# Mutations in a minibinder against a minor tail protein

The target is a minor tail protein from a bacterial source.

Target sequence: MSNIKIKDPQALKDYVIEWEDWLDGDTIATSTWTAPAGITVENESSTQTTATIWLSGGTLGAEYALVNHIITAAGREQDQTLTIRIRSR

Starting binder sequence: SEREARRRMAEGLERIIEIVREAGLEEDVEKLERRMEEILGAPASEMLAATLNFAIDLQEALNQMSQAGKQAVAEAFREFTAGKREVIRLQSQ

Here is the predicted structure of the unmutated complex.
């Protein structure tokens, strides 16, 4: 899966993590995100198998690691990292 | 003991529901209370299926909540899961 994505500093854009293969029939119970300073989390949501985050801002040329942490109905826990590189489009 | 593990399960679920209620999500609270009763009344062999149903309804509530509320629910869910794991372990003996 791609863990590196590009964002224009002025875009408001969504990014999705597909957890279905890791879940193997389990379902997300809770989904939380940890974001570094300098980028704005506008919204976040999840379904049974996906986690979505909406991002705005970020400094041109910077890179931000956003970590999604889930707890599943079966009690499993896991992190995935979304890396956002801020570039001009 | 199983009694202590079941109490831990109930306390975790009740804490989750309290957080959802504090967020003002009364219809979600009603759904989650029914799901809690299903979990707490289930034998160990049915607890995962009951928990999947609770998780589905919980996602609808969490999507309407702040990050701080989601984090508090995650901590309570972790406590519930620990109790559930112990009940399942004891009933497999």
């Amino acid at each position: 899966m791609s863990n590196i994505k590009i964002k224009d500093p002025q875009a408001l854009k969504d990014y999705v993590i597909e957890w279905e293969d890791w879940l193997d029939g389990d379902t997300i119970a809770t989904s939380t995100w940890t974001a570094p300073a300098g980028i704005t989390v506008e919204n976040e949501s999840s379904t049974q198998t996906t986690a979505t985050i909406w991002l705005s801002g970020g400094t041109l040329g910077a890179e931000y690691a956003l970590v999604n942490h889930i707890i599943t109905a079966a009690g499993r826990e896991q992190d995935q990292t979304l890396t956002i590189r801020i570039r001009s489009r | 003991s199983e009694r202590e593990a079941r109490r831990r399960m109930a306390e975790g679920l009740e804490r989750i529901i309290e957080i959802v209620r504090e967020a003002g999500l009364e219809e979600d609270v009603e759904k989650l209370e029914r799901r809690m009763e299903e979990i707490l009344g289930a034998p160990a062999s049915e607890m995962l299926a009951a928990t999947l149903n609770f998780a589905i309804d919980l996602q609808e509530a969490l999507n309407q909540m702040s990050q701080a509320g989601k984090q508090a629910v995650a901590e309570a869910f972790r406590e519930f899961t620990a109790g559930k794991r112990e009940v399942i372990r004891l009933q497999s003996q």

All structures and binding effects described here are computed, not measured.

## T51Q

T51Q, in the binder's third helix, causes a large predicted loss of affinity. Threonine rests against target A73, whereas glutamine only grazes target I71 and E77, with the binder in a different pose. The longer polar side chain probably does not fit the original arrangement. The starting design remains the parent sequence.

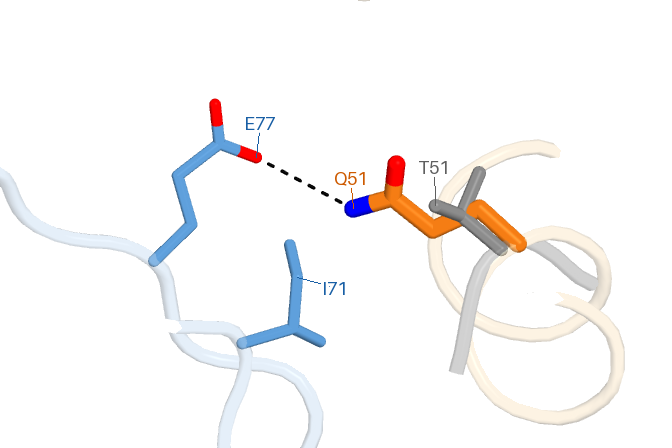
T51Q with the old binder laid onto the new pose, showing the old side chain in gray, the new one in orange and target I71 and E77 in blue. Dashes in these pictures mark polar contacts in a single prediction; the text follows the consensus of the predictions, so the two can differ.

## I56Q and K84R

With I56Q and K84R, predicted affinity rises. In helix 3, glutamine keeps isoleucine's contact with target Q48 and adds a hydrogen bond to it. In helix 4, lysine bonds to the backbone of target A73, while arginine, with its branched set of donors, bonds to the backbones of both A73 and A74 and lies against A74. Either mutation could account for the gain, and both enter the parent sequence.

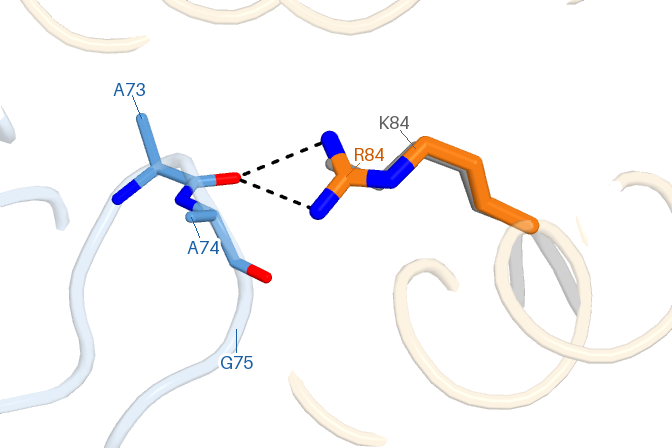
K84R beside target A73, A74 and G75.

## A74L and R84H

Combining A74L and R84H in helix 4 lowers predicted affinity sharply, and no reliable complex emerges. Binder A74 sits against target T30, where leucine may be too bulky, and histidine may be too short to replace arginine's bonds to the target backbone. Neither mutation is kept.

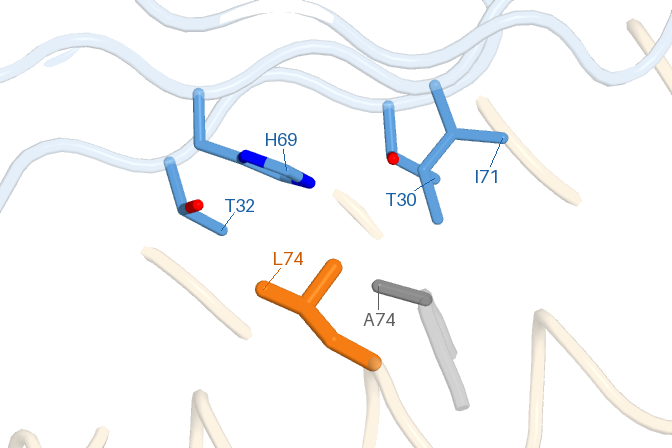
A74L with target T30, T32, H69 and I71.

## Q67S

Q67S, in helix 4, gives a predicted gain and joins the parent sequence. Glutamine's hydrogen bond to the backbone of target W33 disappears, and serine only brushes target E44. Binder F77 gains contact with target T30, but binder Q59 stops packing against target I28 and binder K70 loses its salt bridge to target E44. These contacts do not readily explain the gain.

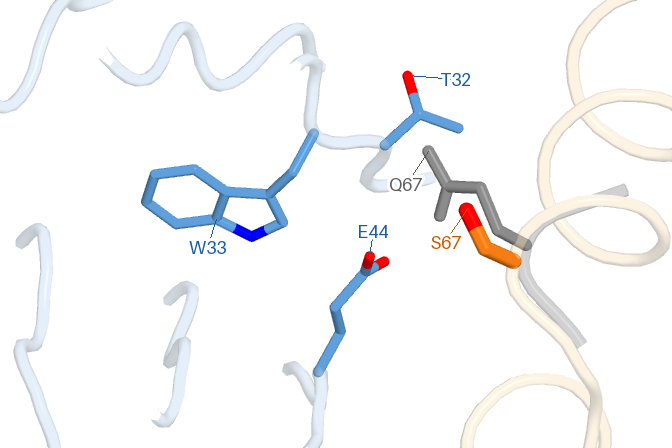
Q67S near target T32, W33 and E44.

## Q59N, A74K, F77Q and T81Y

Predicted affinity falls steeply with Q59N, A74K, F77Q and T81Y, and the mutant cannot be placed with confidence. In the parent sequence, Q59 hydrogen-bonds to target A29 and S46, and F77 covers target A29, T30 and I71. Binder A74 and T81 lie against target T30 and G75, respectively. Shorter reach, lost aromatic packing and crowding could all contribute, and all four mutations are dropped.

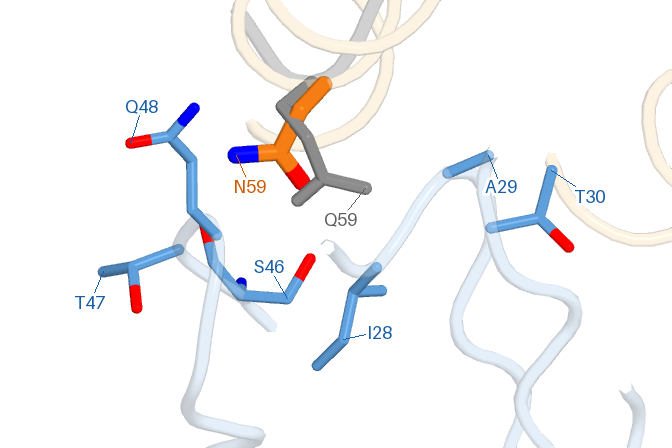
Q59N laid onto the parent's pose, with target I28 to T30 and S46 to Q48.

## L48I, L58Y, K70R and F77V

The mutant carrying L48I, L58Y, K70R and F77V shows a large predicted loss and is set aside. Its placement is uncertain, so only the old contacts offer clues. Binder L48 meets target A73 and A74, binder L58 skims target A29 and T30, and binder K70 touches target E44. Valine probably covers less surface than phenylalanine, but its effect is not isolated.

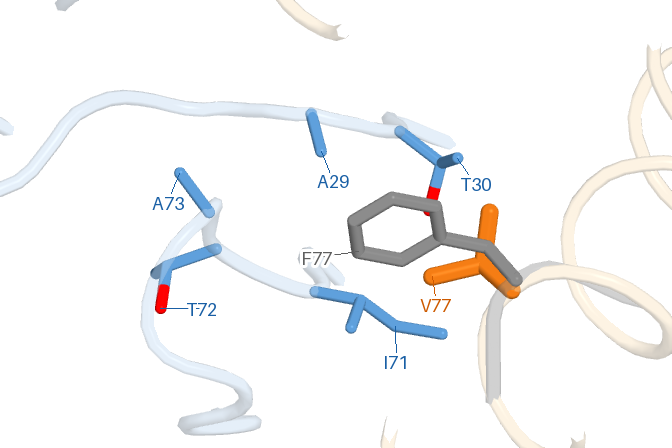
F77V laid onto the parent's pose, near target A29, T30 and I71.

## L52R, Q56I, Q59R and Q71K

Predicted affinity is higher with L52R, Q56I, Q59R and Q71K, and this mutant becomes the parent sequence. At binder position 59 in helix 3, glutamine's bonds to target A29 and S46 give way to an arginine that bonds to the backbone of target I28 and lies along I28, S46, T47 and Q48. In helix 4, K71 preserves contact with target T32 and adds a bond to the backbone of target W33.

Binder R52 touches target T27 and A73 more lightly than leucine does, and position 56 loses an already faint contact with target Q48. Positions 59 and 71 are thus plausible contributors, though the four effects cannot be separated.

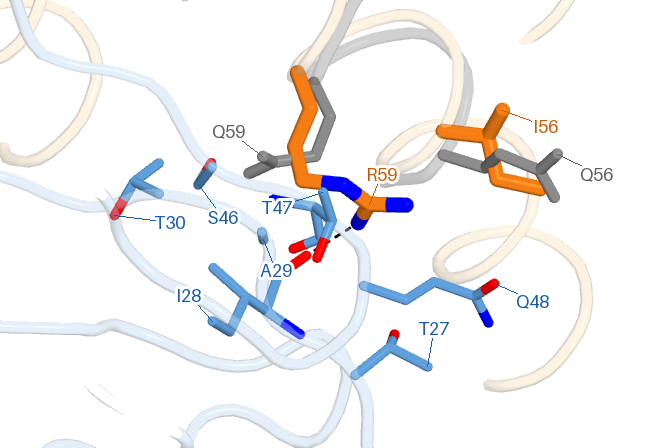
Q59R and Q56I with target T27 to T30 and S46 to Q48.

## R59Q, S67R, R84F and I88P

Together, R59Q, S67R, R84F and I88P bring a predicted loss and are not retained. Glutamine bonds to the backbones of target I28 and T47 but gives up packing along S46 to Q48. Phenylalanine still touches target A74, yet its side chain cannot donate hydrogen bonds. Binder R67 gains a salt bridge to target E44 and takes over binder K71's bond to target W33, which does not rescue the mutant. Proline makes no lasting target contact and may disturb helix 4.

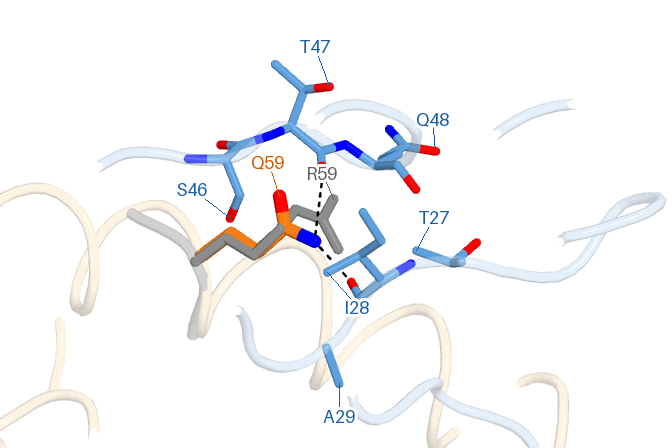
R59Q beside target I28, S46, T47 and Q48.

## K70M, K71R, F77L and R85S

Predicted affinity is much lower with K70M, K71R, F77L and R85S, all in helix 4, so the parent sequence stands. Leucine reaches target I71 but no longer A29 or T30, and methionine loses lysine's bond to the backbone of target E44. Binder R71 reproduces lysine's contacts, while S85 forfeits only a light touch on target G75. The losses at binder positions 70 and 77 look the likelier causes.

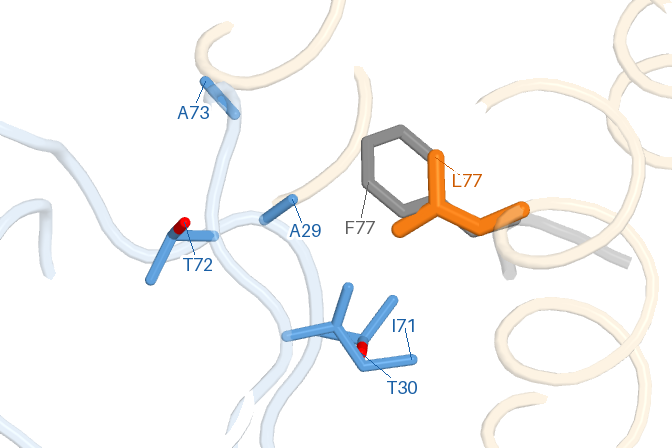
F77L with target A29, T30 and I71 to A73.

## R59F

R59F alone lowers predicted affinity and is discarded. The ring lies against target T47 and Q48 but loses arginine's contacts with I28 and S46, including the backbone hydrogen bond. Binder K70 and K71 also lose their bonds to the target backbone. This site appears to favor a side chain that combines long reach with a hydrogen bond donor.

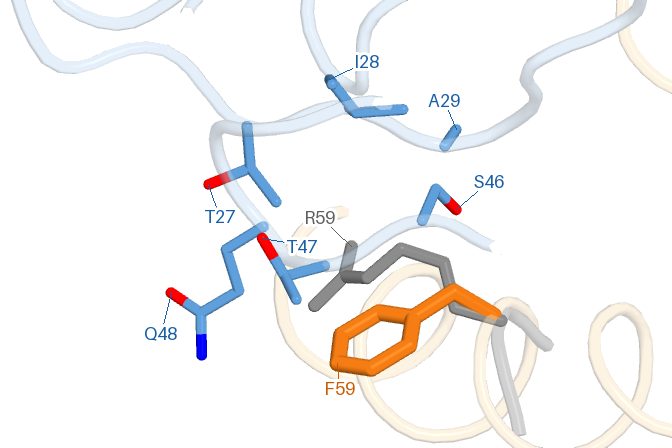
R59F near target I28, S46, T47 and Q48.

## F77R

F77R produces a large predicted loss, leaves no dependable pose and is not kept. This single mutation shows how sensitive the position is. Phenylalanine rests on a largely nonpolar patch formed by target A29, T30 and I71, where burying a charge is probably costly.

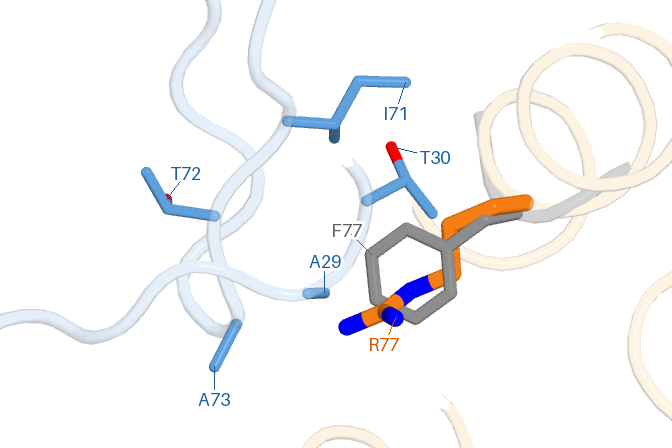
F77R laid onto the parent's pose, beside target A29, T30 and I71.

## L48V, R59H, S67T and R85A

With L48V, R59H, S67T and R85A, predicted affinity falls, and the parent sequence is unchanged. Valine keeps contact with target A74 but loses A73. Histidine hydrogen-bonds to target I28, S46 and T47 but misses Q48. Threonine preserves the bond that serine makes to target E44 in the current parent, and alanine loses a marginal contact with target G75. Binder K70 and K71 again lose their bonds to the target backbone, so extra hydrogen bonds at one position need not improve the whole interface.

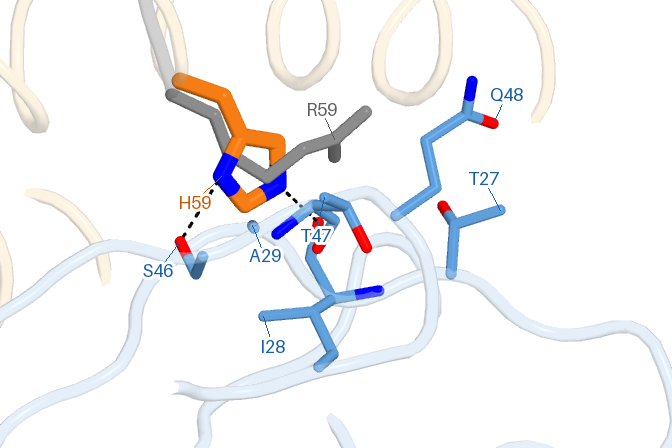
R59H with target I28, S46, T47 and Q48.

## A50K

A50K leaves predicted affinity essentially unchanged and is not carried forward. Neither alanine nor lysine makes a consistent target contact from this helix 3 position, which probably explains why the added size and charge are tolerated.

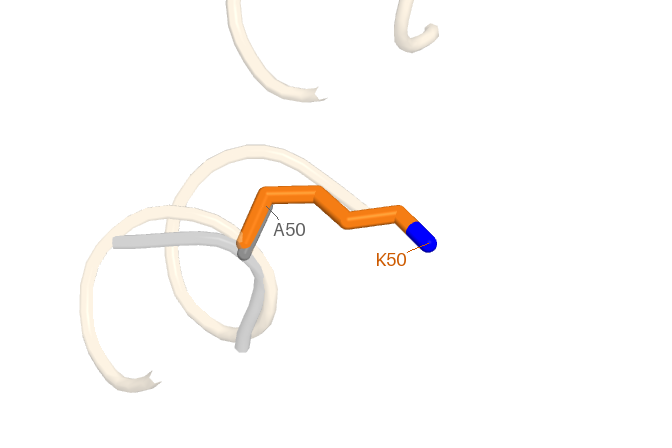
A50K, with no target residue close enough to be drawn.

## L62D, K70R, F77A and R84H

A large predicted loss follows L62D, K70R, F77A and R84H, and none is adopted. No trustworthy pose is available, but aspartate would put a charge where leucine meets target T30, and alanine would uncover much of the neighboring nonpolar patch. The other two mutations may disrupt bonds to the backbones of target E44, A73 and A74.

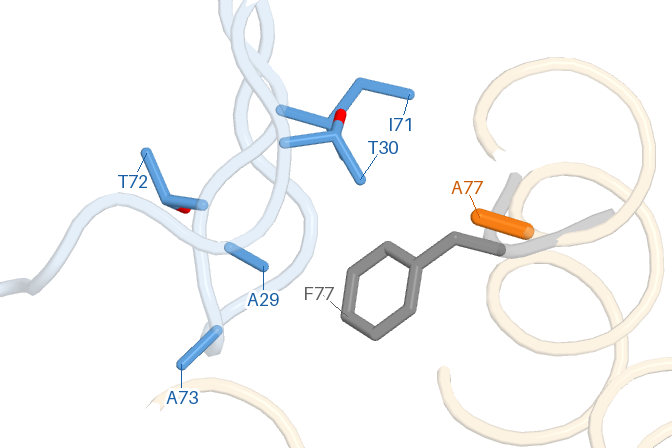
F77A laid onto the parent's pose, with target A29, T30 and I71.

## R59H and F77W

Pairing R59H with F77W makes predicted affinity far lower, and the parent sequence stays. Histidine again bonds to target I28, S46 and T47 without reaching Q48. Tryptophan keeps phenylalanine's contacts and adds a bond to the backbone of target T72. However, binder K70 loses packing against target E44, and binder K71 loses its bond to target W33. The bigger ring may shift helix 4, though the contacts do not explain so large a loss.

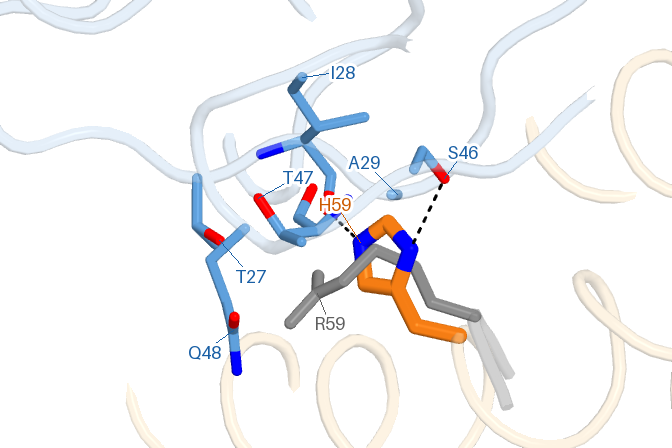
R59H beside target T27 to A29 and S46 to Q48.

## F77V and R84F

Predicted affinity falls a long way with F77V and R84F, and the pair is dropped. The complex is too uncertain to interpret directly. Valine probably cannot span target A29, T30 and I71, while phenylalanine lacks the donors that arginine offers to the backbones of target A73 and A74.

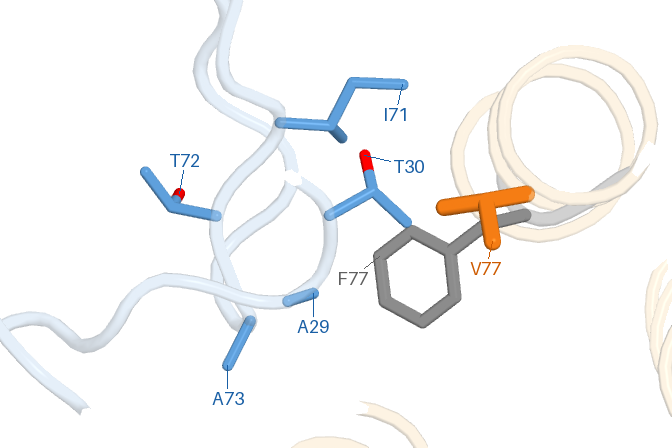
F77V near target A29, T30 and I71 to A73.

## N63H and K71F

N63H with K71F gives a large predicted loss and no convincing pose, so neither is kept. In the parent sequence, N63 in helix 3 touches target S45 and bonds to the backbone of target S46, while binder K71 touches target T32 and bonds to the backbone of target W33. Rigid rings may spoil either of these polar contacts.

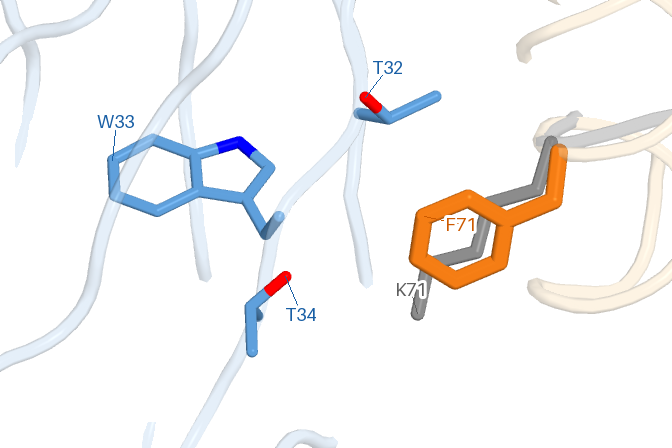
K71F laid onto the parent's pose, with target T32, W33 and T34.

## What the target wants from a binder

The best design carries L52R, Q59R, Q67S, Q71K and K84R, with position 56 back at isoleucine. Its complex is modelled with confidence, and its predicted affinity is far higher than that of the starting design.

Final binder sequence: SEREARRRMAEGLERIIEIVREAGLEEDVEKLERRMEEILGAPASEMLAATRNFAIDLREALNQMSSAGKKAVAEAFREFTAGRREVIRLQSQ

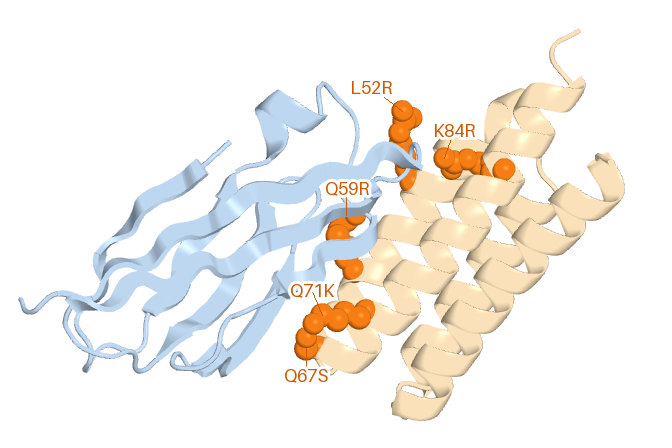
The final complex, with the target in pale blue, the binder in pale orange and side chains that differ from the start as orange spheres.

The predictions favor a nonpolar center, with binder F77 over target A29, T30 and I71, flanked by binder A55, L62 and A74. Every mutant that replaces F77 shows a large predicted loss, although only arginine is tested alone.

Around this center, they favor hydrogen bond donors that reach the target backbone: binder R59 to target I28, N63 to S46, K70 to E44, K71 to W33, and R84 to A73 and A74. Serine is preferred to glutamine at binder position 67. Binder R78 adds a salt bridge to target E77, while binder L48, T51 and T81 fit against target A73 to G75.

The predictions argue against glutamine at binder position 51, phenylalanine at 59 and replacing F77. On the weaker evidence of combined mutations, they also discourage bulk at binder position 74, a charge at 62, and rings in place of the donors at 63, 71 and 84.